# A minibinder against an EthD domain

An asparagine on one of the target's strands stands out in this site: a polar side chain beside a hydrophobic patch, with a loop bearing acidic residues nearby. The target is an EthD domain-containing protein from Halogranum, and the binder is a helical chain of 92 residues. Every structure and effect here is computed, and none rests on a binding measurement.

Target sequence: MIKLVITLTRKEGTSFEEFKEYYLDEHVPIAEDITNLRKYTVAFALSPDRAEYDAVAELYFDSPGDLREGMESEAANAALEDIPNFAEPDAGFNMATEELVQVDRT

Starting binder: SREYYRRGIREYLRRVRRLRRSRPGSEEARRLRREADELMAETAERMIRDLDVEPPTIEAARAWLEARRAGSPSAEKERFRLFFSLILFLQL

The predicted pose of the binder on its target:
């Protein structure tokens, strides 16, 4: 599958707990409607004071074309508009990847 | 052209990351903020001149340059949208 990876850092002056709460309660409901989205996870740093980023979002699509269409959708535009409300703008990075599972013991 | 924009992304990120670690309101923070702004403006003007990036990125460049010129409170959000779009669509 194709996976878009996005790194995020909390907005200056907010706690990690405030950042996590807003992300899950306010942002995810906006982003989950992104067109063609097949799977969506948000992973939070185990030790945010030692980590380079506070969170990593992972958005899954069937193809690069589906990712392109999804990220041009109205829901994606709304999600990107919301990012500066709880994260530092431009503090993060994104990378489009092909995920190849090597081991799965779940 | 892709090499130009990839170098622009790296140089922009370098300044933003250092700004995040700098003392708020310091001379260094003001300098880094100004340098990052000027770098993105030069890059966005090239996008509009040369039309060598994807249409969503060109649209974001126009929106940000207009907000920047007007001194709009939305300028920071528009710059983020441009930066995100540039990274995303350059790799696709």

The asparagine is target N94, and the patch includes target L4, I6, M71 and L80. Binder helix 4 lies across this surface, while helix 1 meets the loop around target D90. Mutations always refer to the binder, and each mutant is compared with the template, the best design so far.

## The last turns of helix 4

R81→G with L92→I is predicted to be harmful. Binder R81 hydrogen-bonds to target N77, pairs with E81 and leans on L80, and glycine keeps none of this. At position 92, isoleucine still meets target R68 but loses L67. Either loss could matter, as could glycine's low helix propensity.

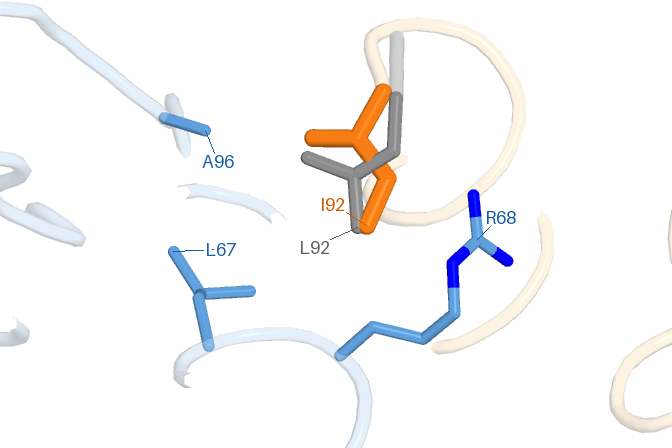
L92→I beside target L67, R68 and A96, with the old side chain gray, the new one orange and target residues blue. Each close-up shows one of several predicted models, with close polar atoms joined by dashes; a bond that most other predictions lack is treated as absent in the text.

With R81→K and L88→W, predicted binding is greatly reduced, and the binder finds no reliable placement. Binder L88 normally rests against target L4 and M71, where tryptophan may be too bulky. Lysine keeps the charge of R81 but may not reproduce its hydrogen bonding.

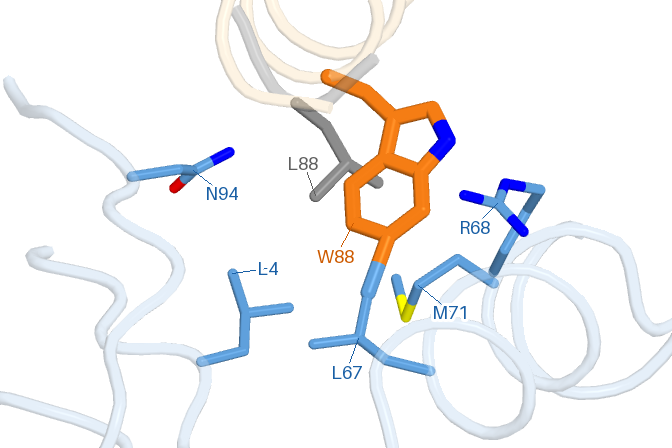
L88→W among target L4, L67, R68, M71 and N94.

## The loop and rim of the site

S74→D with I87→T is predicted to be neutral. Binder position 74 makes no lasting contact in either form. Threonine trades the packing of I87 against target F93 and N94 for a hydrogen bond to N94, so a small polar residue seems acceptable here. The template stays.

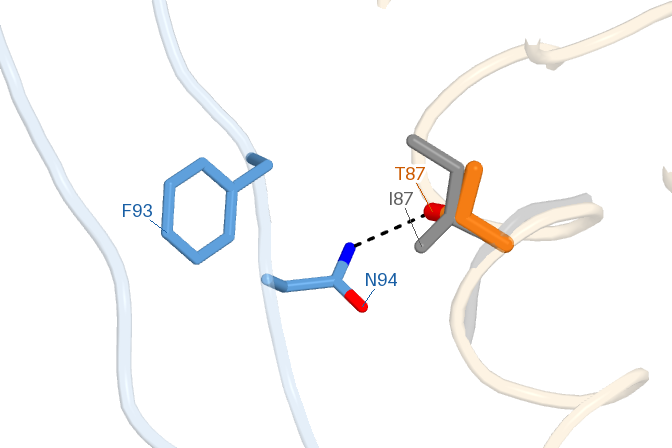
I87→T next to target F93 and N94.

Predicted binding is also essentially unchanged by L13→K with F89→A. Binder L13 lies against target F93, which lysine only grazes, and alanine gives up the contacts of F89 with target R68 and E72. Neither original side chain appears essential.

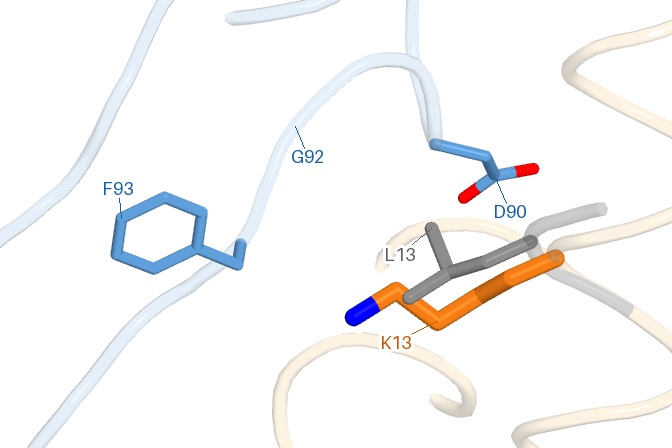
L13→K near target D90, G92 and F93.

The pair V16→I and E76→F is predicted to be harmless, though it brings no gain. Isoleucine sits against target D90 as valine does, and binder position 76 exchanges target P89 for P84. Extra hydrophobic bulk seems to add little at this rim.

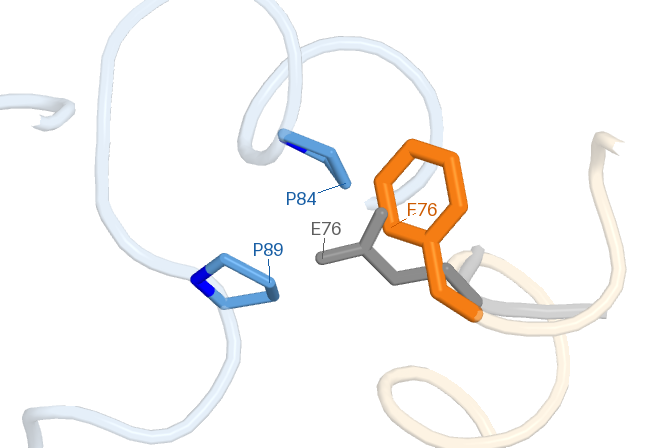
E76→F near target P84 and P89.

## The hydrophobic patch

E76→Q with F84→Q is predicted to be strongly deleterious, leaving no dependable model of the complex. In the template, binder F84 nestles among target I6, M71, L80 and N94, and its backbone hydrogen-bonds to N94. Since position 76 accepts phenylalanine, the likelier cause is a polar amide in this greasy pocket.

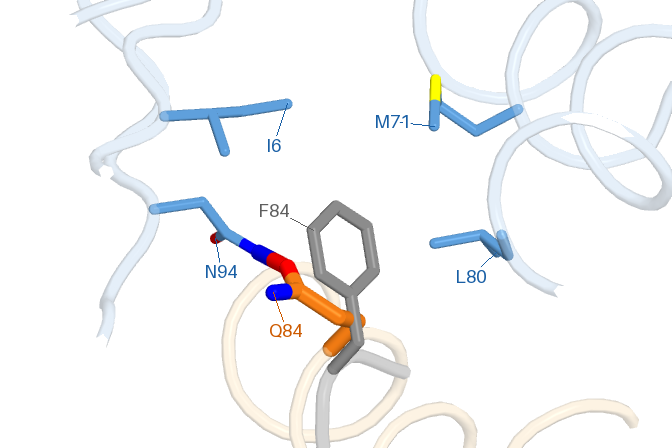
F84→Q among target I6, M71, L80 and N94.

Predicted binding is sharply reduced by R17→E with F84→Y, again without a trustworthy pose. Tyrosine keeps the ring but may push a hydroxyl against hydrophobic side chains. Binder R17, however, hydrogen-bonds to target Y53, and reversing its charge near an acidic loop could also be costly.

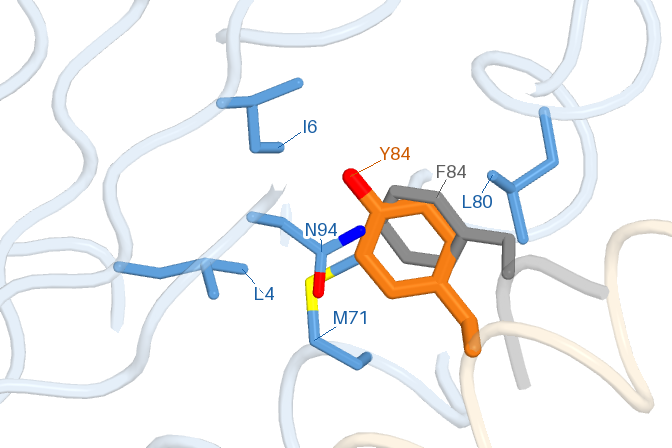
F84→Y with target L4, I6, M71, L80 and N94.

F80→Y with L92→D is predicted to be very harmful, and the placement becomes uncertain. Binder F80 lies against target L80, I83, P84 and P89, while binder L92 covers target L67 and R68. Both mutations bring polarity to largely nonpolar contacts, and their effects cannot be separated.

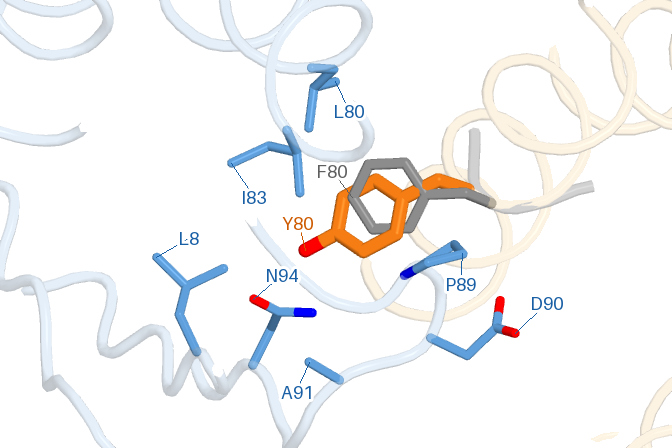
F80→Y with target L80, I83, P89, D90 and their neighbors.

## Polar contacts around the patch

For R20→A with F89→L, predicted binding is heavily reduced, and no convincing pose emerges. Binder R20 forms a salt bridge with target E52 and touches A91. Because position 89 tolerates alanine, suspicion falls on the lost arginine, although leucine is not tested alone.

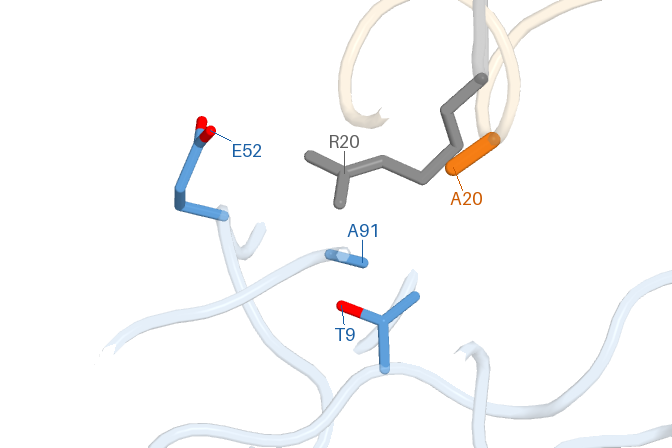
R20→A near target T9, E52 and A91.

E54→D with F84→R is predicted to be severely deleterious, with no reliable docking. Aspartate shortens the binder side chain that pairs with target R68. The larger problem is probably arginine, which would bury a charge in the pocket that binder F84 fills.

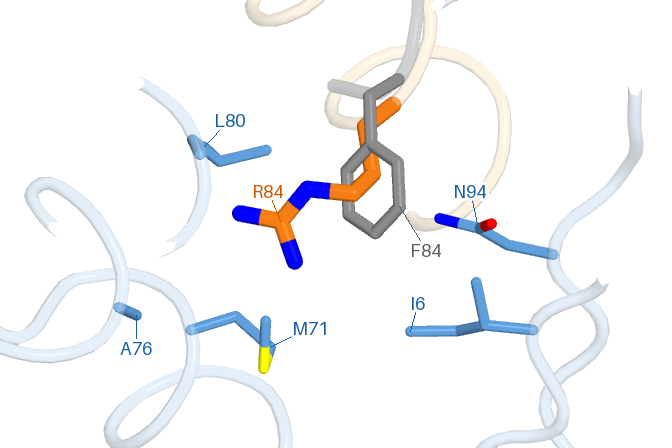
F84→R among target I6, M71, A76, L80 and N94.

Q91→D with L92→Y is predicted to be very harmful too, and the pose is unresolved. Binder Q91 hydrogen-bonds to target N94 and the backbone of A96, and lies against M95. Aspartate is shorter and has no side-chain hydrogen to donate, while tyrosine may fit poorly against target L67 and R68.

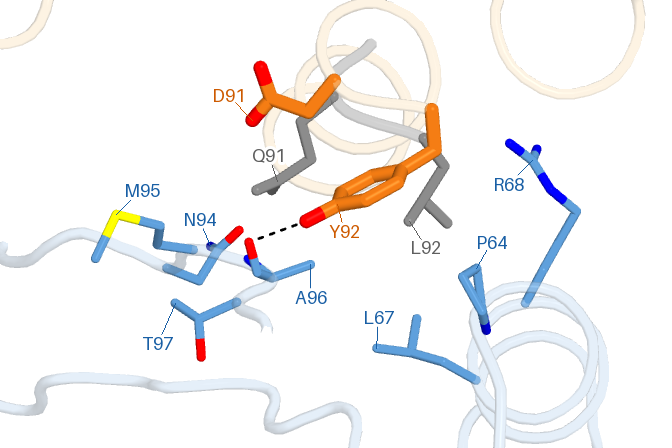
Q91→D and L92→Y beside target L67, R68, N94, M95 and A96.

With R20→P and E54→M, predicted binding is reduced, though the binder still docks. The salt bridges to target E52 and R68 disappear: proline makes no steady contact, and methionine only brushes R68. Proline may also strain helix 1. That a pose survives here cautions against blaming the R20→A mutant's result solely on the missing arginine.

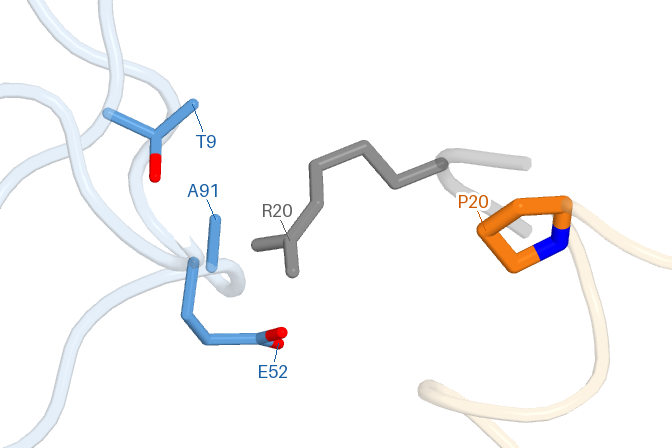
R20→P near target T9, E52 and A91.

## Around target D90 and N94

F83→Q with I87→T is predicted to be beneficial. Binder F83 scarcely reaches target G92, whereas glutamine hydrogen-bonds to D90, an amide being a natural partner for a carboxylate. T87 rests against target N94, and binder Q91 gains a bond to that residue's backbone. The earlier mutant containing I87→T is neutral, which points toward glutamine without isolating it. Both mutations enter the template.

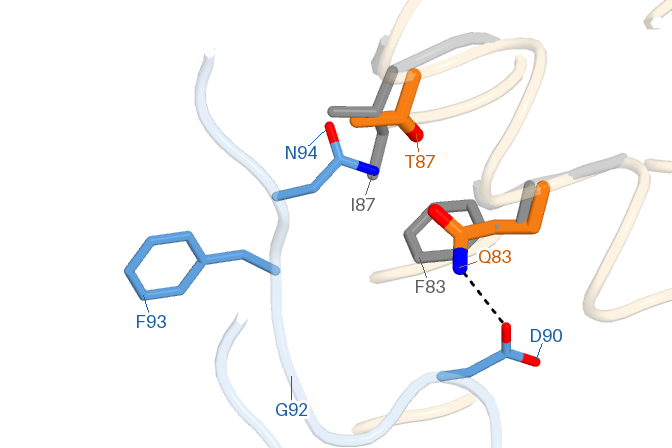
F83→Q and I87→T beside target D90, G92, F93 and N94.

Against this new template, R20→S with F84→M is predicted to be strongly harmful. Binder R20 now pairs with target E88 and touches A91, and serine loses both. Methionine still meets target I6, L80 and N94, but the backbone hydrogen bond to N94 is gone. A flexible chain may seat the helix less well than a ring, although serine could share the blame.

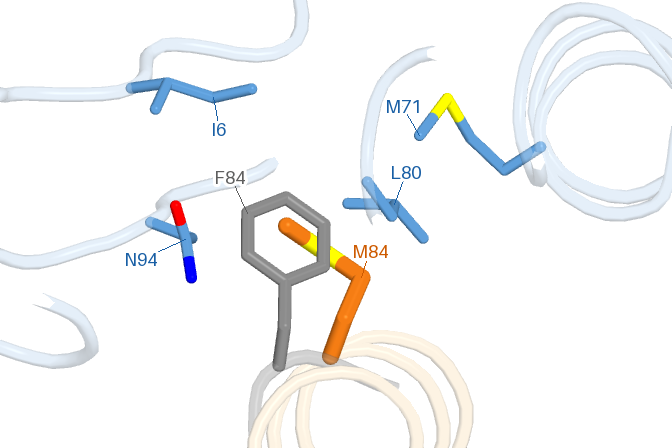
F84→M among target I6, M71, L80 and N94.

Shortening the amides, Q83→N with Q91→N, is predicted to be deleterious. Binder N83 still hydrogen-bonds to target D90, but binder N91 loses its hold on target N94, M95 and A96. Position 91 therefore seems to need glutamine's reach.

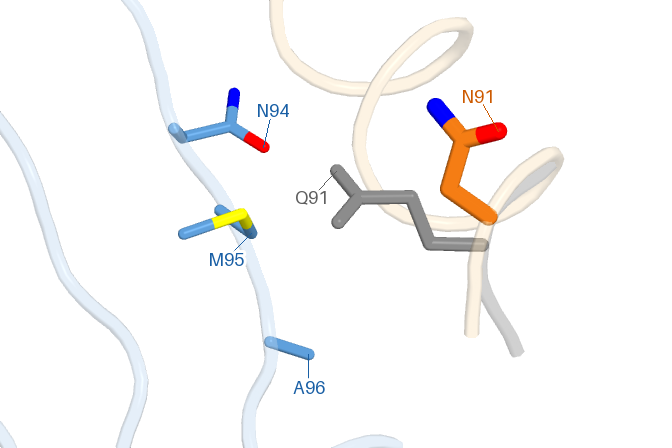
Q91→N opposite target N94, M95 and A96.

## The supporting helices and the flanks

Predicted binding is improved by R33→E with W64→F. These positions, in binder helices 2 and 3, make no steady target contact before or after. Binder L13 and F80 gain contact with target D90, and binder F84 regains target M71. A subtle adjustment of the fold is possible, but the contacts do not establish a cause. Both mutations are carried forward.

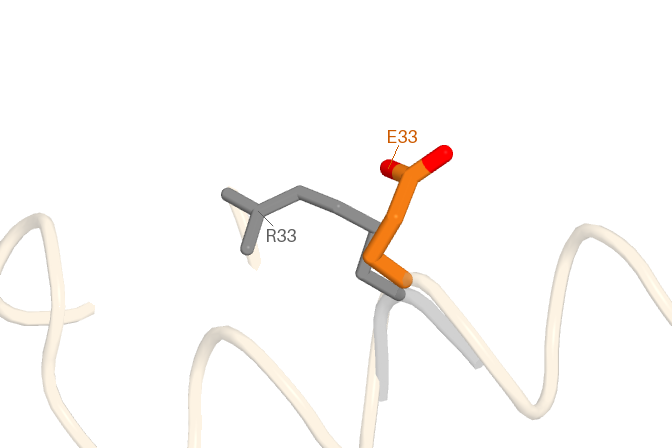
R33→E, with no target residue close enough to be drawn.

V16→Y with R81→Y is predicted to be highly deleterious, yielding no credible pose. Binder V16 sits against target D90, where isoleucine fits but tyrosine may crowd the loop. Replacing binder R81 also removes the arginine's hydrogen bond to target N77.

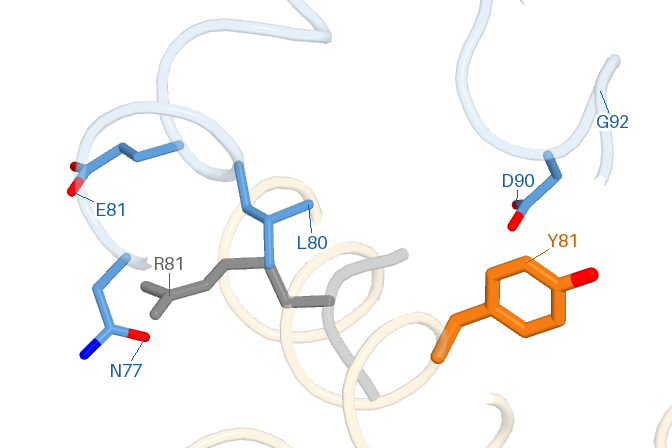
R81→Y, laid onto the template's pose, near target N77, L80, E81, D90 and G92.

## What the target wants

The best design carries R33→E, W64→F, F83→Q and I87→T. Its predicted binding is greatly improved over the start, and its interface is modelled with confidence.

Final binder: SREYYRRGIREYLRRVRRLRRSRPGSEEARRLEREADELMAETAERMIRDLDVEPPTIEAARAFLEARRAGSPSAEKERFRLQFSLTLFLQL

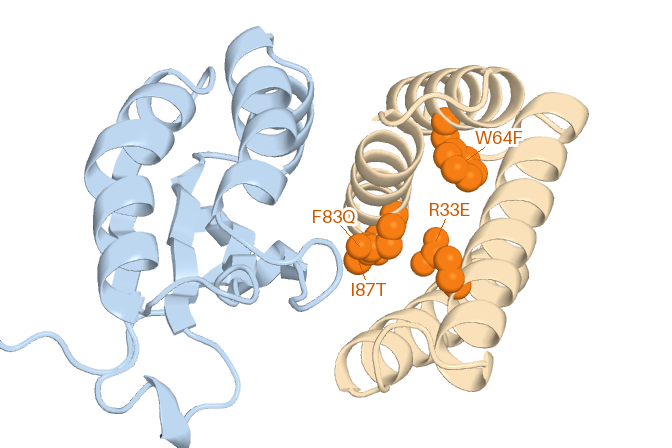
The final complex, with the target pale blue, the binder pale orange and side chains that differ from the start as orange spheres.

The predictions favor a hydrophobic face on binder helix 4: F84 in the pocket of target I6, M71 and L80, F80 against target I83, P84 and P89, and leucines at 88 and 92 near target L67. Around it they favor long polar side chains: binder Q91 reaching the N94 strand, Q83 meeting target D90, R81 meeting target N77, and R20 beside the acidic loop. Threonine suits binder position 87, valine or isoleucine suits 16, and positions 13, 74 and 76 appear more permissive, as does 89 toward alanine.

Since mutations come in pairs, these assignments remain inferences. The predictions argue against replacing binder F84, especially with a polar or charged residue, and against adding polarity at 80 or 92, enlarging 16 or 88 to an aromatic, shortening Q91, or giving up the arginines at 20 and 81.